# Reading a nanobody interface on 2-iminobutanoate/2-iminopropanoate deaminase

The target is a 2-iminobutanoate/2-iminopropanoate deaminase from Pseudomonadota: MKTINSPQVTLPAGHYSHATVAGNLVFVSGQLPFPLDSKVLPEGIEAQTLQALKNVESVLISAGSSLPNLLNVQIFISDIALWPVVNQVYSEFLKDAKPARTIVPCNTLHYGALIEINAVAQVAEV

The starting binder is a nanobody (VHH) of 113 residues: DVQLQASGGGSVQAGGSLRLSCVASQNLDNIGAMGWYRQVPGSQRERVALISRVSTWYAGSVEGRFTISRDNAKNSIYLQMNNLKPEDSAVYYCRALTSGSYWGQGTQVTVSS

The two are predicted to dock like this:
Amino acid sequence: MKTINSPQVTLPAGHYSHATVAGNLVFVSGQLPFPLDSKVLPEGIEAQTLQALKNVESVLISAGSSLPNLLNVQIFISDIALWPVVNQVYSEFLKDAKPARTIVPCNTLHYGALIEINAVAQVAEV
Amino acid sequence: DVQLQASGGGSVQAGGSLRLSCVASQNLDNIGAMGWYRQVPGSQRERVALISRVSTWYAGSVEGRFTISRDNAKNSIYLQMNNLKPEDSAVYYCRALTSGSYWGQGTQVTVSS
Repeated sequence: MKTINSPQVTLPAGHYSHATVAGNLVFVSGQLPFPLDSKVLPEGIEAQTLQALKNVESVLISAGSSLPNLLNVQIFISDIALWPVVNQVYSEFLKDAKPARTIVPCNTLHYGALIEINAVAQVAEV
Repeated sequence: DVQLQASGGGSVQAGGSLRLSCVASQNLDNIGAMGWYRQVPGSQRERVALISRVSTWYAGSVEGRFTISRDNAKNSIYLQMNNLKPEDSAVYYCRALTSGSYWGQGTQVTVSS
């Protein structure tokens, strides 16, 4: 097993890595929508969804994976009312990639974020 | 299926530069991520550099010397290789990081001391 931290994503603030890799499987930690080295979340659910997805993709690239290699995505949103915008941005970002997905409405996320995304992917075979 | 055509290899003295090109048969936004790998005889292919719309990654041995870029209008990615060393000599392969295994033809890079 190895650990991965992407240089395009703010270093973990806690006791975790951006991802772990075991065999050909990549487990991506929950990505909050912080831009690189910023402590300020983008305003609104549209911008936050886009940034969280960019963070997931950056971690995938650092693990030798990519969006078409996603297997599972879990999306946590702070309010069910956010679902339609999240779904629209997600669909536009992933294009033809259609991994297994769950969107879970939850209460307050850390730092007041509206969304957090984790994922499982496979390493692109050599 | 994605077809990839790599070019730009050649011979150069240590300290020199080369630029590799790879043209894809599809729009890069449809492919997603692409990259460069290299192989010396008797070894496995190793990742050199990867690029997507949002990020890049470099192997430690080339970071600071190599730059990967993309031009979506030309369906192409590039690898600018500066300060080349003899250990950079290899066959370089372009790849699309789709769920399938799509590789370009290799292009030889030879760096003489």

The site spans a target helix bearing Lys54, Glu57, Ser58, Ile61 and Ser62, the following stretch from Gly64 to Asn69, and the chain's tail, Ala124 to Val126. Target Pro7, Gln8, Phe93 and Lys95 flank it. The binder sets CDR2 along the helix and CDR3 against the following stretch and the tail. Numbering runs sequentially along each chain, not by an antibody scheme.

Every structure and outcome here is computed, and none is measured. Each mutant is built on and compared with the template, the best design so far. Edits always refer to the binder.

## 1. V54L + S55A

What follows when CDR2 takes a longer hydrophobic side chain and gives up a hydroxyl?

Result: Predicted affinity falls sharply. In the template, binder Val54 rests on target Lys54 and Glu57, and binder Ser55 on target Gln8 and Ser58. The mutant has no reliable pose, so the contacts cannot say which edit is responsible.

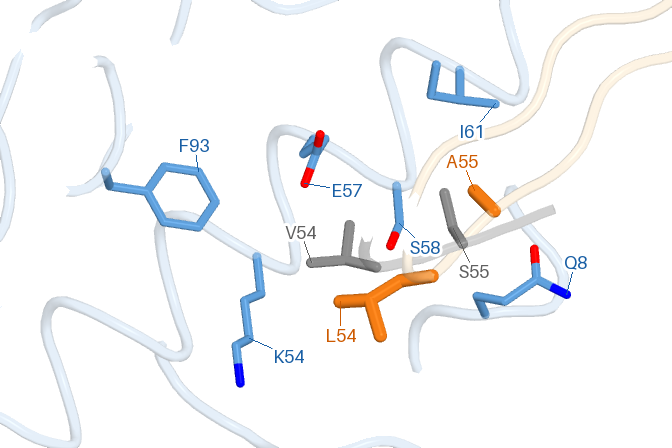
V54L and S55A near target Gln8, Lys54, Glu57 and Ser58, with old side chains gray, new ones orange and target residues blue. Only one of the repeated predictions is pictured each time, with dashes for its possible hydrogen bonds; the description keeps to bonds found in a majority of the models.

## 2. W57D + S101G

Can an aspartate stand in for the CDR2 tryptophan while CDR3 gains a glycine?

Result: The pair is predicted to be severely damaging, with no dependable pose. Binder Trp57 covers target Ile61 and Ser62, whereas binder Ser101 only grazes target Glu125. Replacing a broad ring with a small acid beside a hydrophobic residue is the likelier cause.

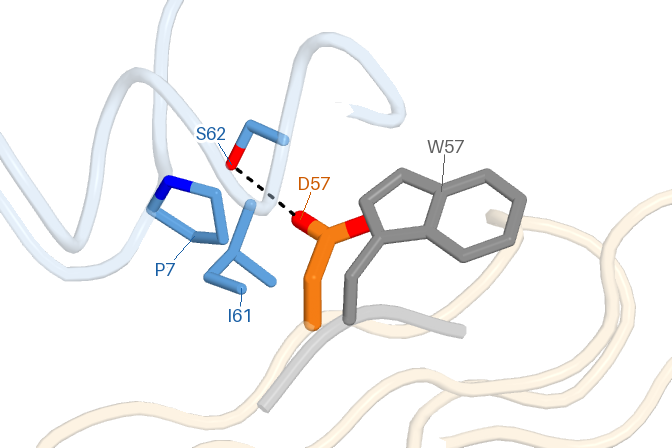
W57D with target Pro7, Ile61 and Ser62.

## 3. W57R + T98Y

How does arginine fare at that CDR2 position, alongside a tyrosine in CDR3?

Result: The mutant scores far below the template and cannot be placed with confidence. Arginine is long but may be a poor cover for target Ile61. Binder Thr98 hydrogen-bonds through its backbone to target Asn69, and a bulky ring could also disturb that.

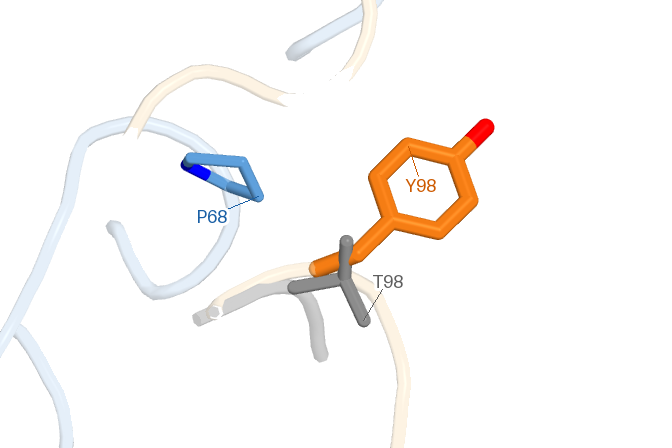
T98Y laid onto the template's pose, with target Pro68.

## 4. R53G + T56Y

What happens when CDR2 sheds one large side chain and acquires another?

Result: These edits are predicted to impair binding heavily, and no trustworthy pose emerges. Binder Arg53 hydrogen-bonds to the backbone of target Phe93, though it lies near the like charge of target Lys95. Glycine removes both features. Tyrosine might also upset the backbone bond from binder Thr56 to target Gln8.

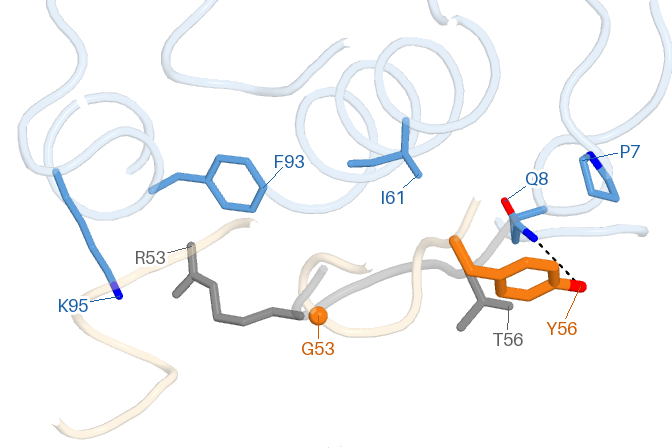
R53G and T56Y with target Gln8, Ile61, Phe93 and Lys95.

## 5. T56S + T98I

What if one threonine loses its methyl group and another its hydroxyl?

Result: Predicted affinity drops steeply, leaving the pose uncertain. Binder Thr56 and Thr98 use their backbones to bond with target Gln8 and Asn69, respectively. Such bonds could in principle survive either edit, so the contacts do not explain the loss.

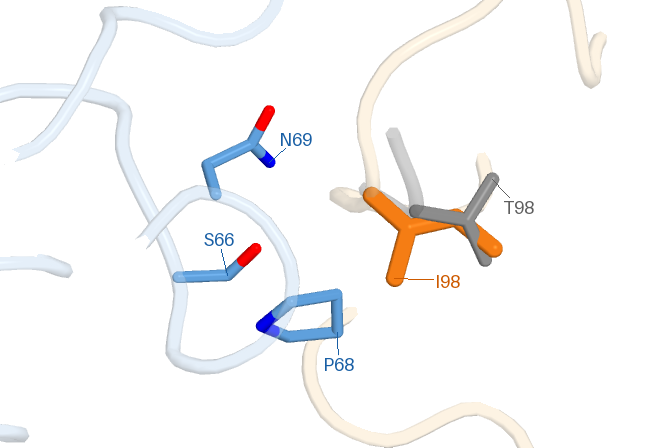
T98I laid onto the template's pose, with target Ser66, Pro68 and Asn69.

## 6. R95L + L97S

How does CDR3 respond when a charged residue turns hydrophobic and a hydrophobic one turns polar?

Result: It is predicted to bind far more weakly, without a credible pose. Binder Arg95 hydrogen-bonds to the backbone of target Ala124 and Glu125, which leucine's side chain cannot do. Binder Leu97 lies against target Ala124, and serine is probably too short to replace it.

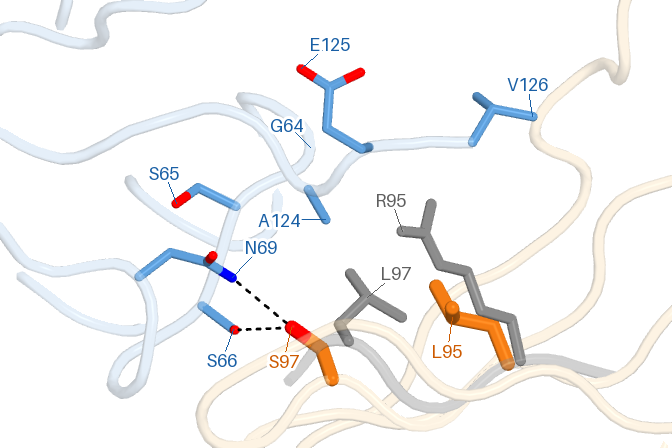
R95L and L97S with target Ser66, Asn69, Ala124 and Glu125.

## 7. S55Y + S99W

What is the effect of turning a serine in each of CDR2 and CDR3 into an aromatic residue?

Result: The combination scores far below the template, and its placement is unresolved. Binder Ser55 sits against target Gln8 and Ser58, where tyrosine may not fit. Binder Ser99 only skims target Pro68 and Asn69, and the tryptophan's share is unknown.

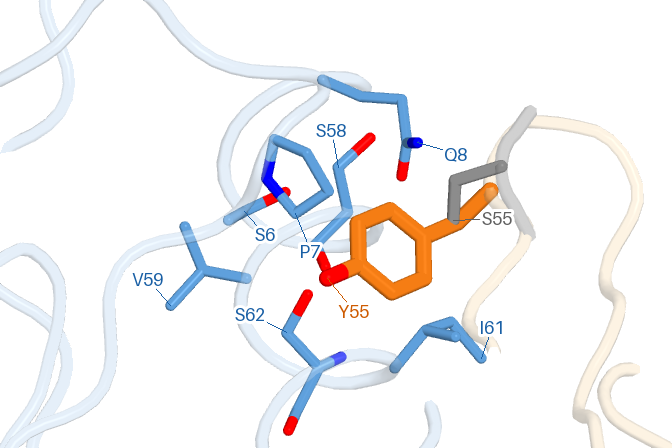
S55Y laid onto the template's pose, with target Pro7, Gln8, Ser58 and Ile61.

## 8. T56E + L97I

What comes of an acid in CDR2 and a leucine-to-isoleucine swap in CDR3?

Result: The edits are predicted to be highly damaging, with no settled pose. Binder Leu97 makes backbone bonds to target Ser66 and Asn69, which isoleucine's branching near the backbone could strain. The new charge beside target Gln8 is another possible cause.

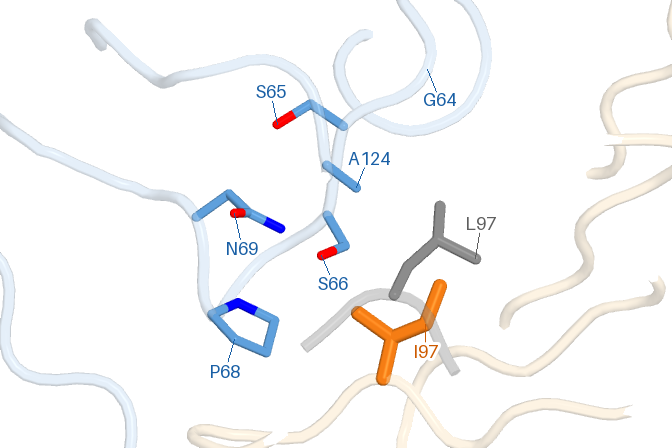
L97I with target Ser66, Asn69 and Ala124.

## 9. S52G + V54L

How does leucine at position 54 behave with a glycine two residues earlier?

Result: Predicted affinity rises greatly, and this mutant becomes the template. Binder Leu54 reaches target Leu50 and Phe93 as well as Lys54, hydrophobic packing that valine lacked, and its backbone bonds to target Glu57. Binder Gly52 gives up serine's packing on target Ile61, while binder Arg47 gains bonds to the helix backbone.

Since V54L also appeared in mutant 1, leucine alone is no guarantee. Glycine may let the loop settle so that leucine fits, but neither edit is tested separately.

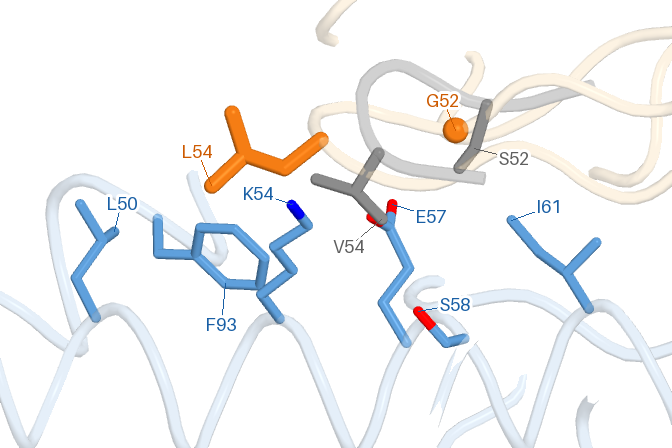
S52G and V54L with target Leu50, Lys54, Glu57, Ile61 and Phe93.

## 10. S55A + G100R

What does removing the Ser55 hydroxyl do in this template, with an arginine added to CDR3?

Result: The pair is predicted to be tolerated, scoring about level, and the template stays. Binder Ala55 loses serine's side-chain bonds to target Lys54, Glu57 and Ser58 but keeps its packing and backbone bond. Binder Arg100 merely brushes target Glu125. Small size may matter more than the hydroxyl at 55, although a new backbone bond from binder Ser101 to target Glu125 could be compensating.

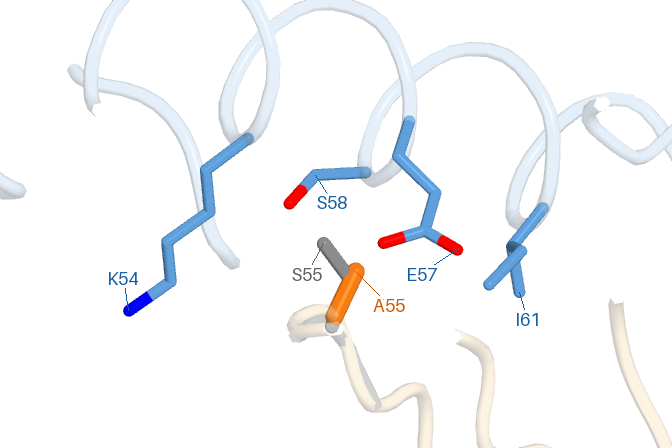
S55A with target Lys54, Glu57, Ser58 and Ile61.

## 11. L97A + G100S

What if CDR3 has its leucine shortened and its glycine enlarged?

Result: The mutant scores far below the template. Binder Ala97 keeps the backbone bond to target Ser66 but loses the one to Asn69 and the packing on Ala124. Binder Ser100 makes no lasting contact. As in mutants 6 and 8, leucine's length and shape appear to matter.

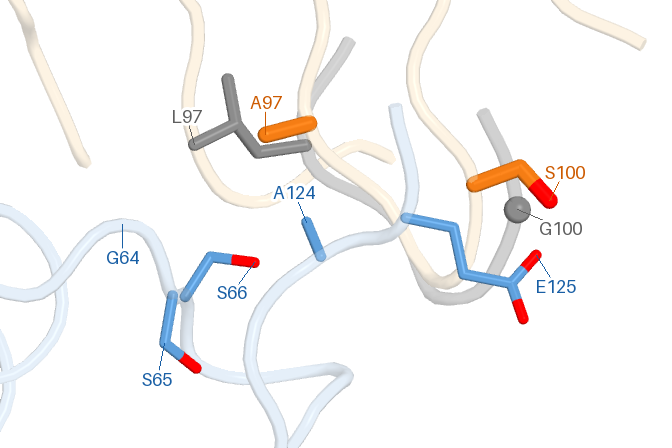
L97A and G100S with target Ser66, Ala124 and Glu125.

## 12. G32P + L54V

How does a return to valine at 54 combine with a proline in CDR1?

Result: Predicted affinity falls a long way. Binder Val54 holds no steady contact, giving up target Leu50, Lys54 and Phe93, while binder Pro32 only grazes target Glu57 and Leu67. The pose shifts, and binder Arg47 loses its bonds to the helix. This suggests that Leu54 anchors the loop, though proline may contribute to the loss.

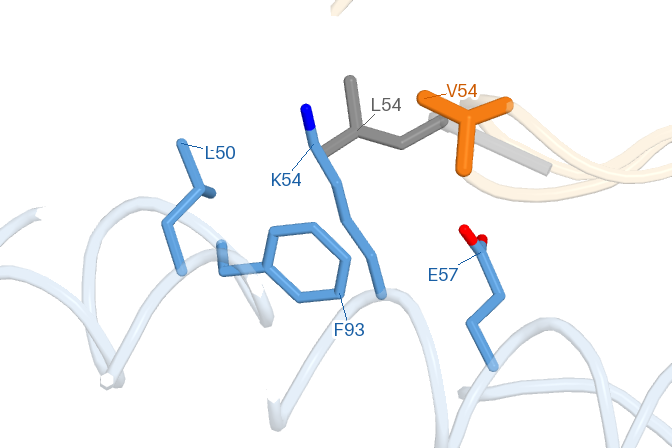
L54V with target Leu50, Lys54, Glu57 and Phe93.

## 13. L54E + W57Y

What do a glutamate and a smaller aromatic ring do in CDR2?

Result: They are predicted to impair binding. Binder Glu54 still lies against target Lys54 and Phe93 but misses Leu50. Binder Tyr57 covers target Ile61 and Ser62 but misses Pro7, which tryptophan reaches in this template. Each edit gives up hydrophobic contact, so either could be responsible.

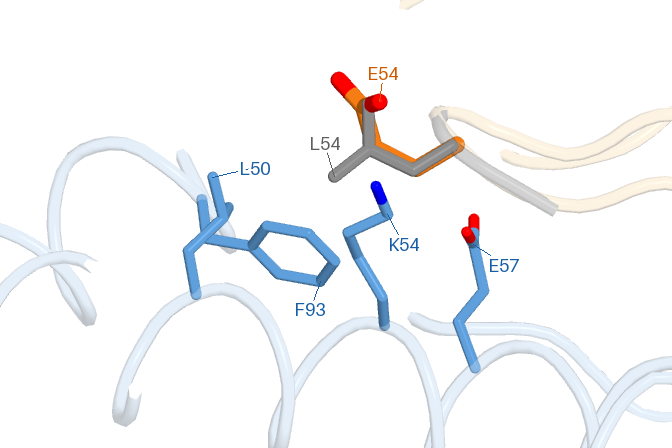
L54E with target Leu50, Lys54, Glu57 and Phe93.

## 14. I31F + R53T

What changes with a phenylalanine in CDR1 and a threonine for the CDR2 arginine?

Result: Predicted affinity holds about steady, and the template is kept. Binder Thr53 loses arginine's bond to the backbone of target Phe93, but packs on that residue and adds a side-chain bond to target Glu57. Binder Phe31 stays peripheral, near target Ser66 and Pro68. One polar contact seems to substitute for another.

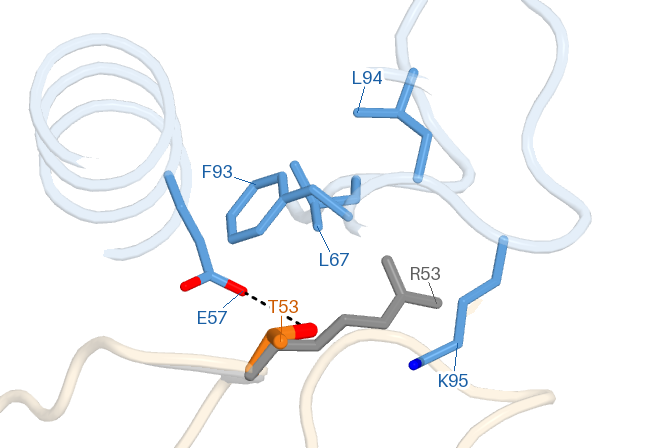
R53T with target Glu57, Leu67, Phe93 and Lys95.

## 15. L50K + T98S

How does the binder take a lysine early in CDR2 and a serine in CDR3?

Result: The edits are predicted to be very damaging, and no reliable pose remains. Binder Leu50 rests on target Ile61, where burying a charge would probably be costly. However, every mutant that replaces binder Thr98 fares badly, so T98S cannot be assumed harmless.

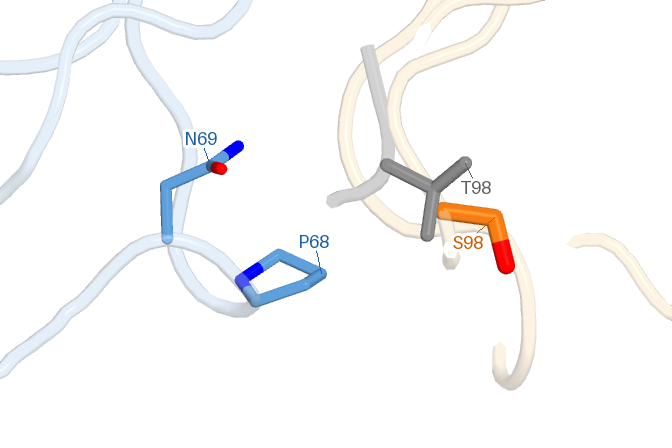
T98S laid onto the template's pose, with target Pro68 and Asn69.

## 16. G32P + G100S

What happens when glycines in CDR1 and CDR3 are replaced together?

Result: The mutant scores below the template. Binder Pro32 gains packing on target Pro68, but binder Ser100 finds no steady partner, and binder Trp57, Arg95 and Leu97 each lose contact. The glycines may permit useful loop shapes, although Arg100 was tolerated. Mutants 11 and 12 each share an edit with this one and fall further, which supports roles for binder Leu97 and Leu54.

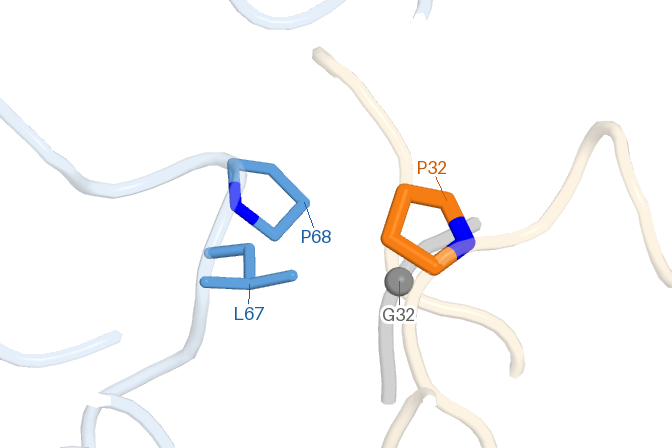
G32P with target Leu67 and Pro68.

## 17. I51F + L54D

What results from an aspartate at 54 and a phenylalanine at 51?

Result: Predicted affinity falls. Binder Asp54 forms a salt bridge with target Lys54 but leaves target Leu50 and Phe93, and binder Ser55 loses bonds to the helix backbone. Binder Phe51, like isoleucine, scarcely meets target Ile61. The charge pair apparently does not repay the lost hydrophobic packing.

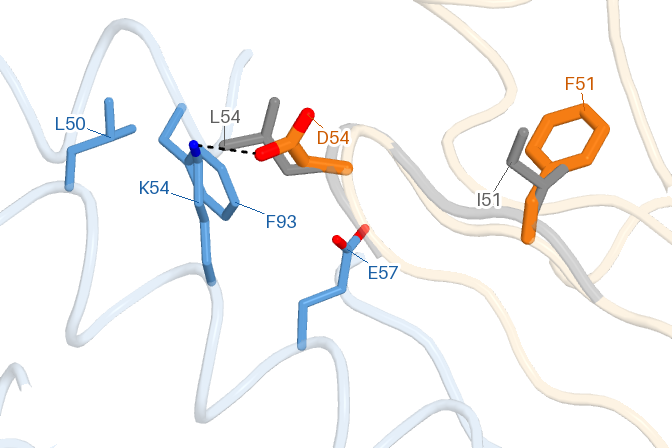
I51F and L54D with target Leu50, Lys54, Glu57 and Phe93.

## 18. N30S + R95Y

What follows when CDR1 takes a serine and the CDR3 arginine becomes tyrosine?

Result: The pair is predicted to improve binding and becomes the template. Binder Tyr95 packs on target Glu125, giving up arginine's salt bridge to it and the bond to target Ala124. Binder Leu97 gains packing on target Gly64 and Ser65, and binder Ala33 on target Ile61. Binder Ser30, like asparagine, only skims target Pro68 and Asp96, so tyrosine is the likelier contributor, though it is not isolated.

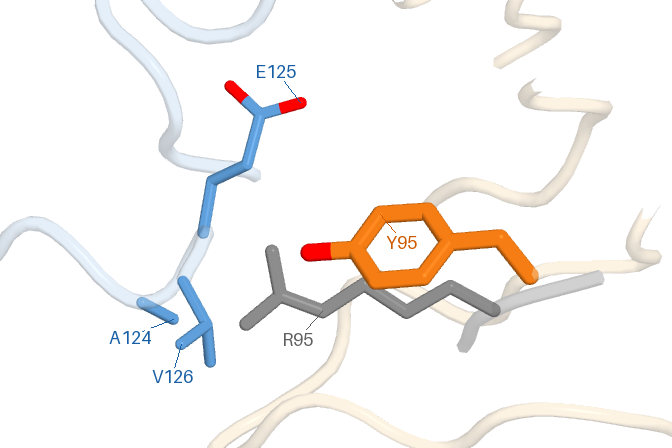
R95Y with target Ala124, Glu125 and Val126.

## What this target wants

The best design carries N30S + S52G + V54L + R95Y and is predicted to bind far better than the start, with a confidently modelled interface: DVQLQASGGGSVQAGGSLRLSCVASQNLDSIGAMGWYRQVPGSQRERVALIGRLSTWYAGSVEGRFTISRDNAKNSIYLQMNNLKPEDSAVYYCYALTSGSYWGQGTQVTVSS

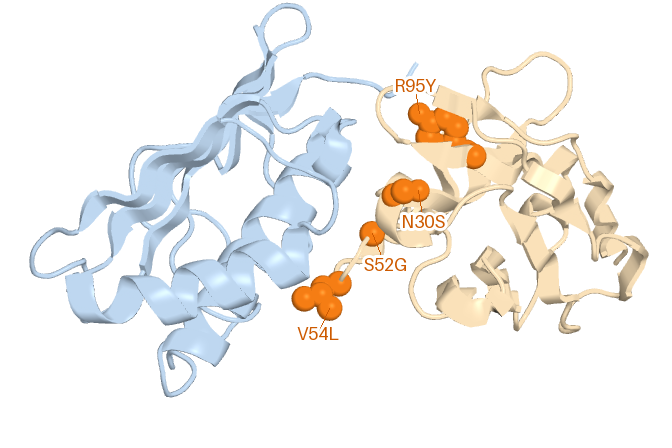
The final complex, with the target pale blue, the binder pale orange and side chains that differ from the start as orange spheres.

Along the helix, the predictions favor hydrophobic packing: binder Leu54, accompanied by Gly52, against target Leu50, Lys54 and Phe93, and binder Leu50 and Trp57 over target Ile61. Binder position 55 appears to need a small residue, serine or alanine, while 53 accepts arginine or threonine.

In CDR3, they favor Leu97 between target Gly64 and the tail, Thr98 with its backbone bond to target Asn69, and Tyr95 against target Glu125. That glutamate also takes a hydrogen bond from binder Tyr37 and a salt bridge from binder Arg47.

The predictions discourage charges at binder positions 50, 54 and 57, bulk at 55, proline at 32, and replacing Thr56, Leu97 or Thr98. Because every edit comes paired with another, these preferences for single positions remain inferences.